Minibinder mutations at the IsdG interface

A helix-borne phenylalanine, lying near a lysine and a loop proline, marks the binding site on IsdG, a heme-degrading monooxygenase from Bacillales.

Target sequence: MIVVQNKFQTKKGFGEKMGAAFTKNDLETFKGFIRVEVLLTQGVEETDELSVNMYWEDKESFETWRNSDSFKKSHARPAEGSSEAKTESPIISNKISIFDVVAVKEGAVTK

Starting minibinder, 81 residues: GQEERDSQIYALILFVRPVVEENGGDNAEENLSPEDLELLYLSVGFLARQLSEDSIREIYKDDPATYRVFMRMARRLRAAQ

Folding the sequences together gives this model.
């Protein structure tokens, strides 16, 4: 079991709104998808920090899903004449990290 | 890197659809708060620079209201330059 984390820095107020969209998809239809959780970091004042944690059985399952969005790669074209000049976005930056889950402890469900 | 940019594009694609659908479809621009409208314009502007019109049409092929709103906003942004 792995976690694929995408940690976003966004304009203040956008993180929570963008975060709500990450559960409005068809991820549950993909083999090896376990769950997604979306976390908004508390106490951040000037921006939002949003962590999207996808749980997959293995990296192969995740990559199958990521490659199913191949239209982003096959139809994405840089604008002609575009440079390092930034295009304004409500997303400031993000970082992707992949984790092996080494331990889990669950809460009591009975008593 | 490219993985981060691809995921930014994906995140904004996911954001645009429910914002339009949940706020009246073709009439979303009239129903959104000024703050939400600004966020939608920023998202559309970014996506329009990253993706071709054909890609946008394919992405939203099953959601014609979202496609129409997207393209109307993208054209408006281009005209304001």

The binder's first helix lies across target F8, F14, F22 and W65, while its second meets target K17 and the loop from T87 to P90. Every structure and binding effect here is a computed estimate, not a measurement. Each variant mutates the incumbent, the best binder so far.

1. With E to R at position 35 and D to S at position 36, predicted binding is on par with that of the starting design. In the second helix, R35 gains a hydrogen bond to the target K12 backbone, while S36 gives up the salt bridge to target K17. The two may offset each other, and neither is kept.

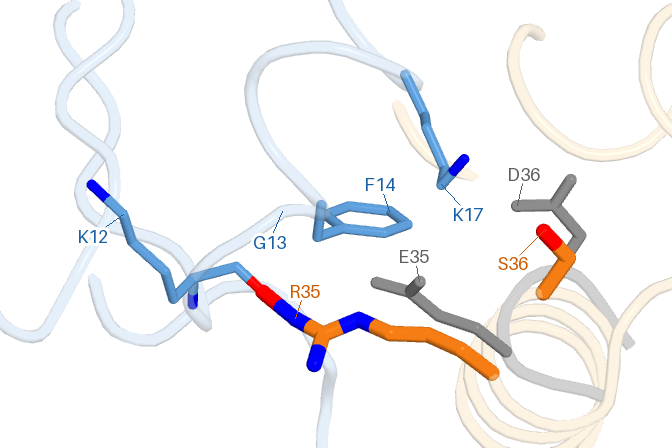
E to R at 35 and D to S at 36, with old side chains gray, new ones orange, and target K12, G13, F14 and K17 blue. Each close-up shows one of several predicted models, with close polar atoms joined by dashes; the discussion ignores those that don't recur across predictions.

2. For D to W at position 6 and S to T at position 55, the predicted verdict is neutral. D6 only grazes target K73, whereas W6 rests against target R77 and P78. Position 55, in the third helix, stays peripheral. The added loop contacts bring no evident benefit, and the incumbent stands.

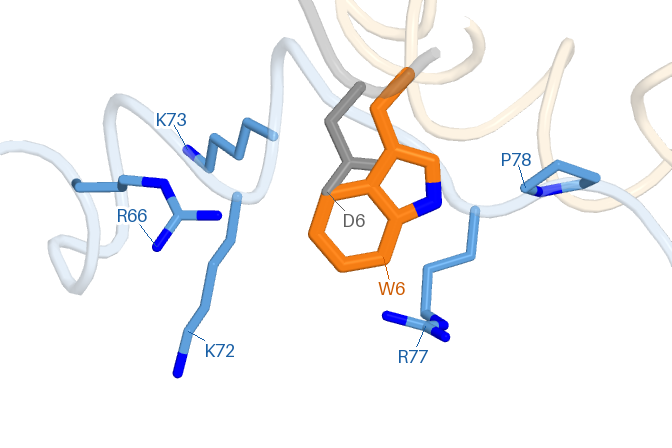
D to W at 6, with target R66, K72, K73, R77 and P78.

3. On changing E to Y at position 4 and L to F at position 12, modelled binding suffers greatly. In the incumbent, E4 hydrogen-bonds to target N94, and L12 nestles among target F14, P90 and I91. Larger rings may fit poorly, but the variant cannot be placed reliably enough to tell.

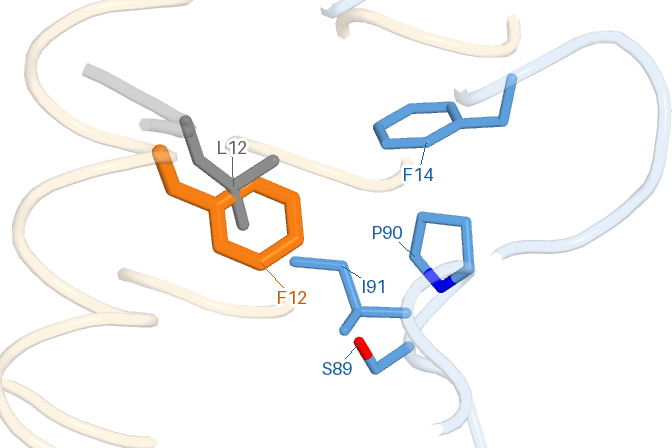
L to F at 12, with target F14, S89, P90 and I91.

4. With E to K at position 3 and D to G at position 6, the binder is expected to hold the target much as before. K3 replaces a salt bridge to target R66 with a nearby like charge, and G6 loses only a marginal contact. That bridge appears dispensable, but neither mutation is kept.

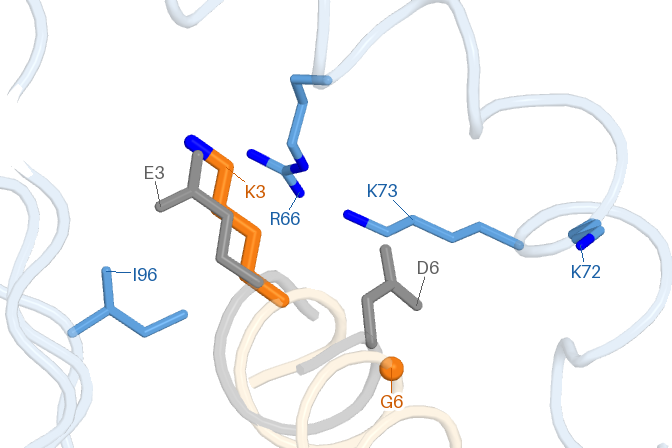
E to K at 3 and D to G at 6, with target R66, K72, K73 and I96.

5. The variant with S to E at position 7, L to F at position 12 and Q to L at position 50 is classed as reducing predicted affinity. E7 trades serine's hydrogen bond to target N6 for packing and a salt bridge to target R66. F12 meets target M18 instead of F14, and position 50 stays marginal. Extra bulk at 7 or 12 may disturb the first helix's fit.

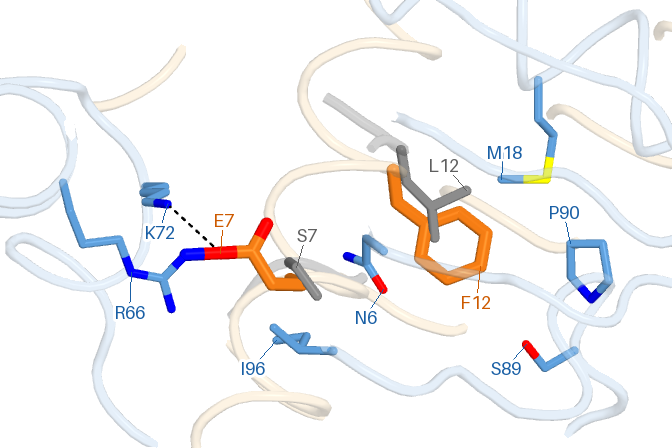
S to E at 7 and L to F at 12, with target N6, M18, R66, P90 and I96.

6. After F to L at position 46 and I to N at position 59, the binder is predicted to bind about as before. The smaller L46 keeps target S89 but loses T87, while N59 newly hydrogen-bonds to the target backbone at K73 and S74. Loss and gain perhaps balance, and the incumbent remains.

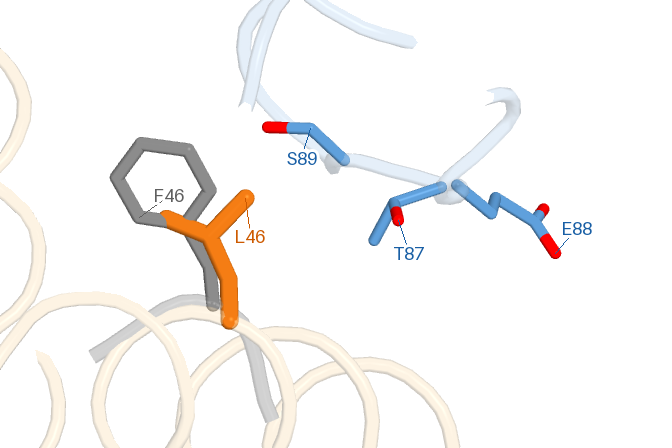
F to L at 46, with target T87, E88 and S89.

7. With Y to R at position 10, L to I at position 12 and L to F at position 42, computed binding is worse than the incumbent's. R10 leaves target W65 for F71, I12 loses target F14, and F42 keeps target P90 but loses K11 and E88. Poorer packing on the target's aromatic rings is a plausible cause, though no mutation is isolated.

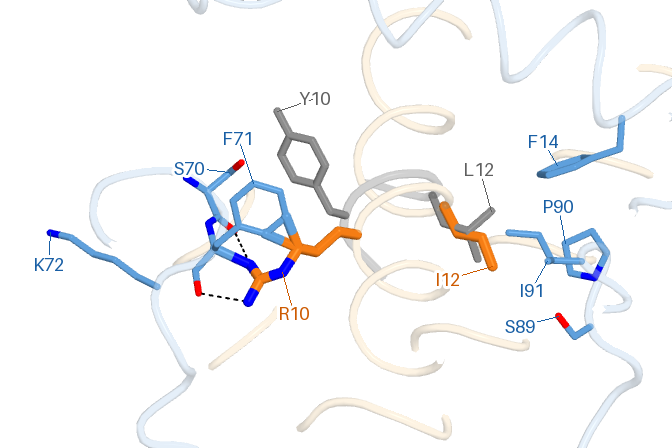
Y to R at 10 and L to I at 12, with target F14, F71, P90 and I91.

8. For F to D at position 15 and S to T at position 55, the predicted verdict is strongly unfavorable. No reliable complex emerges. The incumbent's F15 lies against target F14 and K17, and burying a carboxylate there would probably be costly. T55 is tolerated in variant 2, which casts suspicion on D15 without proving it.

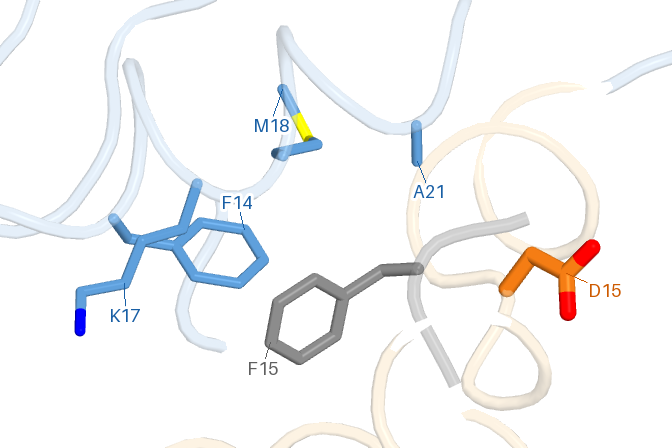
F to D at 15, laid onto the earlier design's pose, with target F14, K17, M18 and A21.

9. On changing E to Y at position 4, L to M at position 14 and Q to Y at position 50, modelled binding suffers greatly. Y4 lies along target N94 to I96 but lacks the backbone hydrogen bond to N94. M14 leaves target F22 for N25, Y50 stays marginal, and binder E3 loses its salt bridge. Both variants containing Y4 fare very badly, hinting that this strand prefers a hydrogen-bonding partner to a ring.

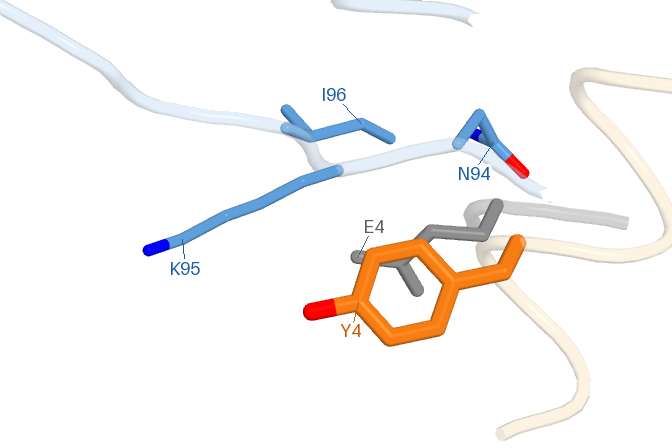
E to Y at 4, with target N94, K95 and I96.

10. With P to V at position 18 and E to Y at position 22, the binder is expected to bind more avidly. V18 adds target A21 to the existing K24 contact, while Y22 packs against that lysine in place of a salt bridge. Binder D6 and F15 also gain target F71 and M18, respectively. Removing a proline may let the helix settle, although the effects are not separated. This becomes the incumbent.

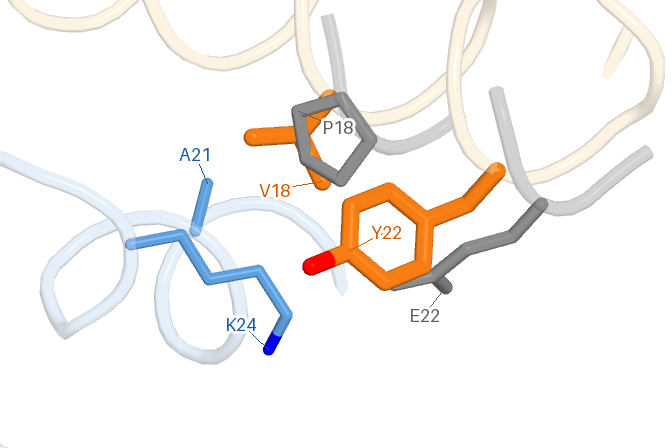
P to V at 18 and E to Y at 22, with target A21 and K24.

11. The variant with E to S at position 3 and Y to F at position 10 is classed as reducing predicted affinity. S3 loses the backbone hydrogen bond to target R66, and F10 moves from target W65 and F71 to S74. Binder D6 also loses target F71. The tyrosine hydroxyl may help orient the ring, but S3 could equally contribute.

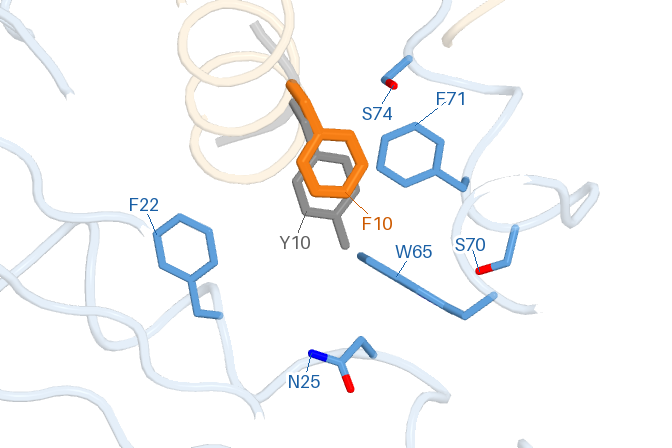
Y to F at 10, with target F22, W65, F71 and S74.

12. After E to A at position 4 and S to E at position 52, the binder is predicted to bind more loosely. A4 merely brushes target N94, giving up hydrogen bonds to target N94 and I96. In a binder loop, E52 gains a salt bridge to target R77, apparently too little to offset the lost strand contacts.

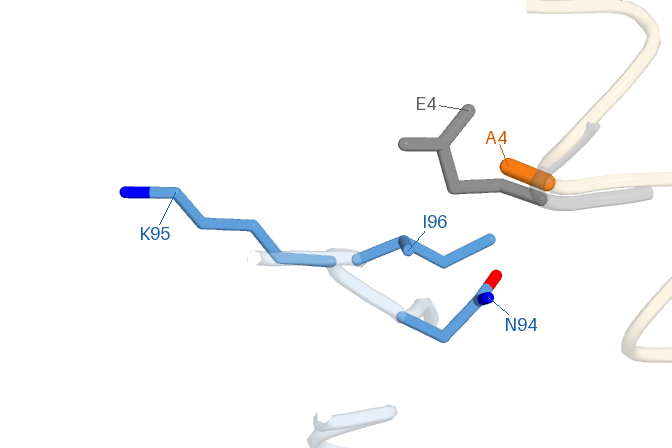
E to A at 4, with target N94, K95 and I96.

13. With R to P at position 17 and G to D at position 45, computed binding is worse than the incumbent's. Neither original residue holds a steady target contact, and D45 only skims target T87, so direct contacts explain little. Proline may distort the first helix, consistent with binder Y22 losing target K24.

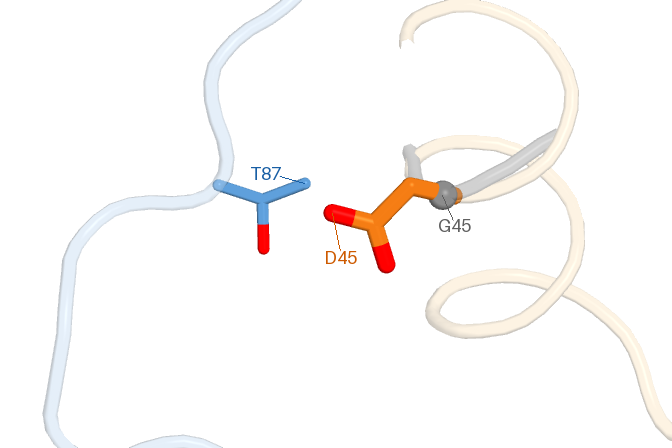
G to D at 45, with target T87.

14. For L to E at position 14, Y to E at position 22 and E to K at position 38, the predicted verdict is favorable. E14 gives up packing on target A21 and F22, E22 restores the salt bridge to target K24 while still lying against it, and K38 makes no lasting contact. Binder D6, I9 and R17 also gain contacts, so the helix may sit better overall. All three mutations pass into the new incumbent.

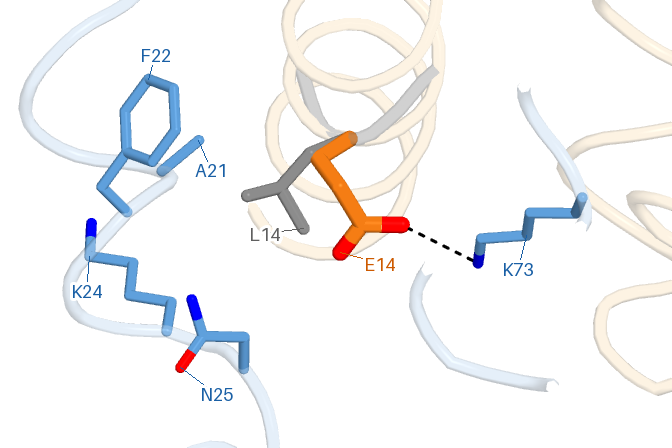
L to E at 14, with target A21, F22, K24 and N25.

15. On changing V to M at position 18 and L to W at position 39, modelled binding improves. Binder M18 reaches target A20 as well as A21 and K24. W39 keeps leucine's contacts with target F14 and K17 and adds K11, G13 and P90. Both larger side chains plausibly bury more surface, and this variant becomes the incumbent.

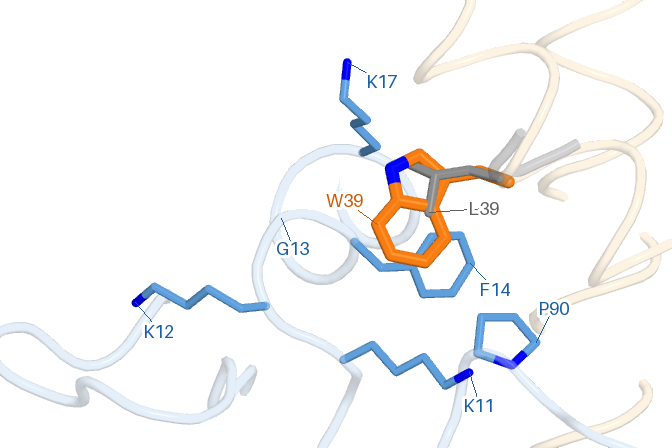
L to W at 39, with target K11, G13, F14, K17 and P90.

16. With A to Y at position 11 and W to L at position 39, the binder is expected to bind far less avidly. Y11 keeps alanine's contacts with target F8, M18 and F22 and extends to V52, while L39 retreats to target F14 and K17. Crowding beneath the first helix may compound the loss of the broad indole.

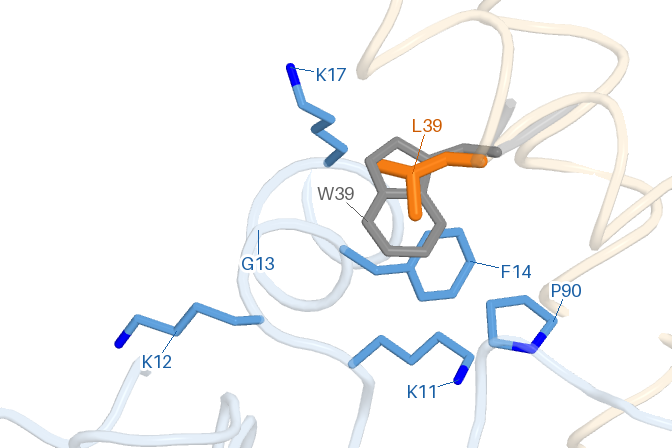
W to L at 39, with target K11, G13, F14, K17 and P90.

17. The variant with E to R at position 4 and L to P at position 12 is classed as reducing predicted affinity. R4 touches target N94 without the former hydrogen bonds, and P12 keeps target I91 but loses F14 and P90. The binder shifts, perhaps because its strand anchor weakens while proline strains the helix.

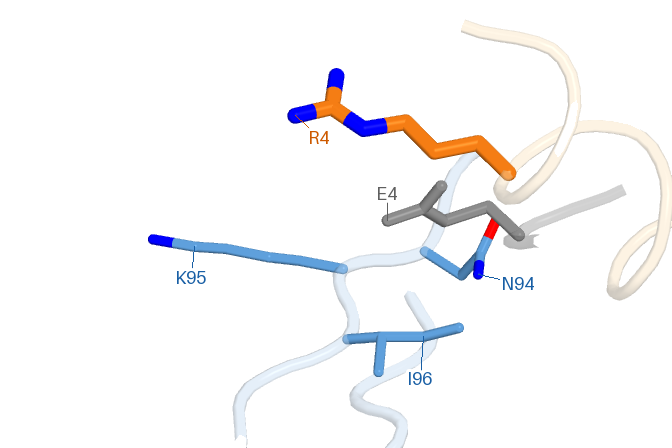
E to R at 4, with target N94, K95 and I96.

The best design is variant 15, with a confidently modelled interface and far better predicted binding than the start. It carries L to E at position 14, P to M at 18, E to K at 38 and L to W at 39.

Final sequence: GQEERDSQIYALIEFVRMVVEENGGDNAEENLSPEDLKWLYLSVGFLARQLSEDSIREIYKDDPATYRVFMRMARRLRAAQ

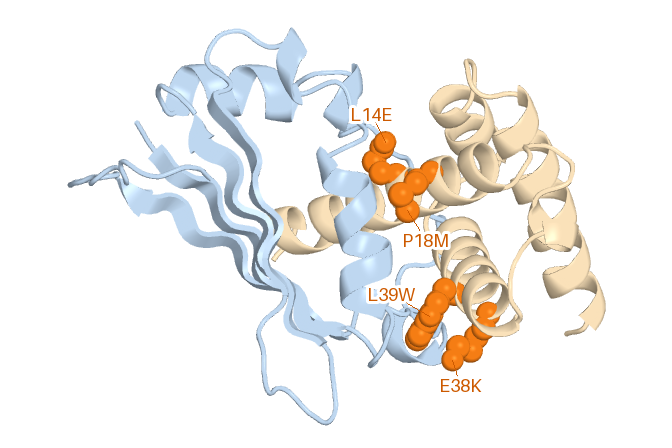
The whole final complex, with the target pale blue, the binder pale orange and side chains that differ from the start as orange spheres.

Because mutations come in groups, preferences at single positions are inferences. The predictions favor a hydrophobic face on the binder's first helix: small A11 against target F8, M18 and F22, with L12 and aromatic F15 around target F14. They also favor keeping binder E4, S7 and Q8 as hydrogen-bonding partners for the target's strands, and Y10 against target W65 and F71. Larger nonpolar side chains suit positions 18 and 39, and glutamate at 22 suits target K24, while binder L42, F46 and R49 cover the target loop from T87 to P90.

Extra contacts with target K73 to P78 bring no consistent predicted gain. The predictions disfavor variants with rings at binder positions 11 or 12, an acid at 15, new prolines in the first helix, or the tested replacements of E4, Y10 and L12.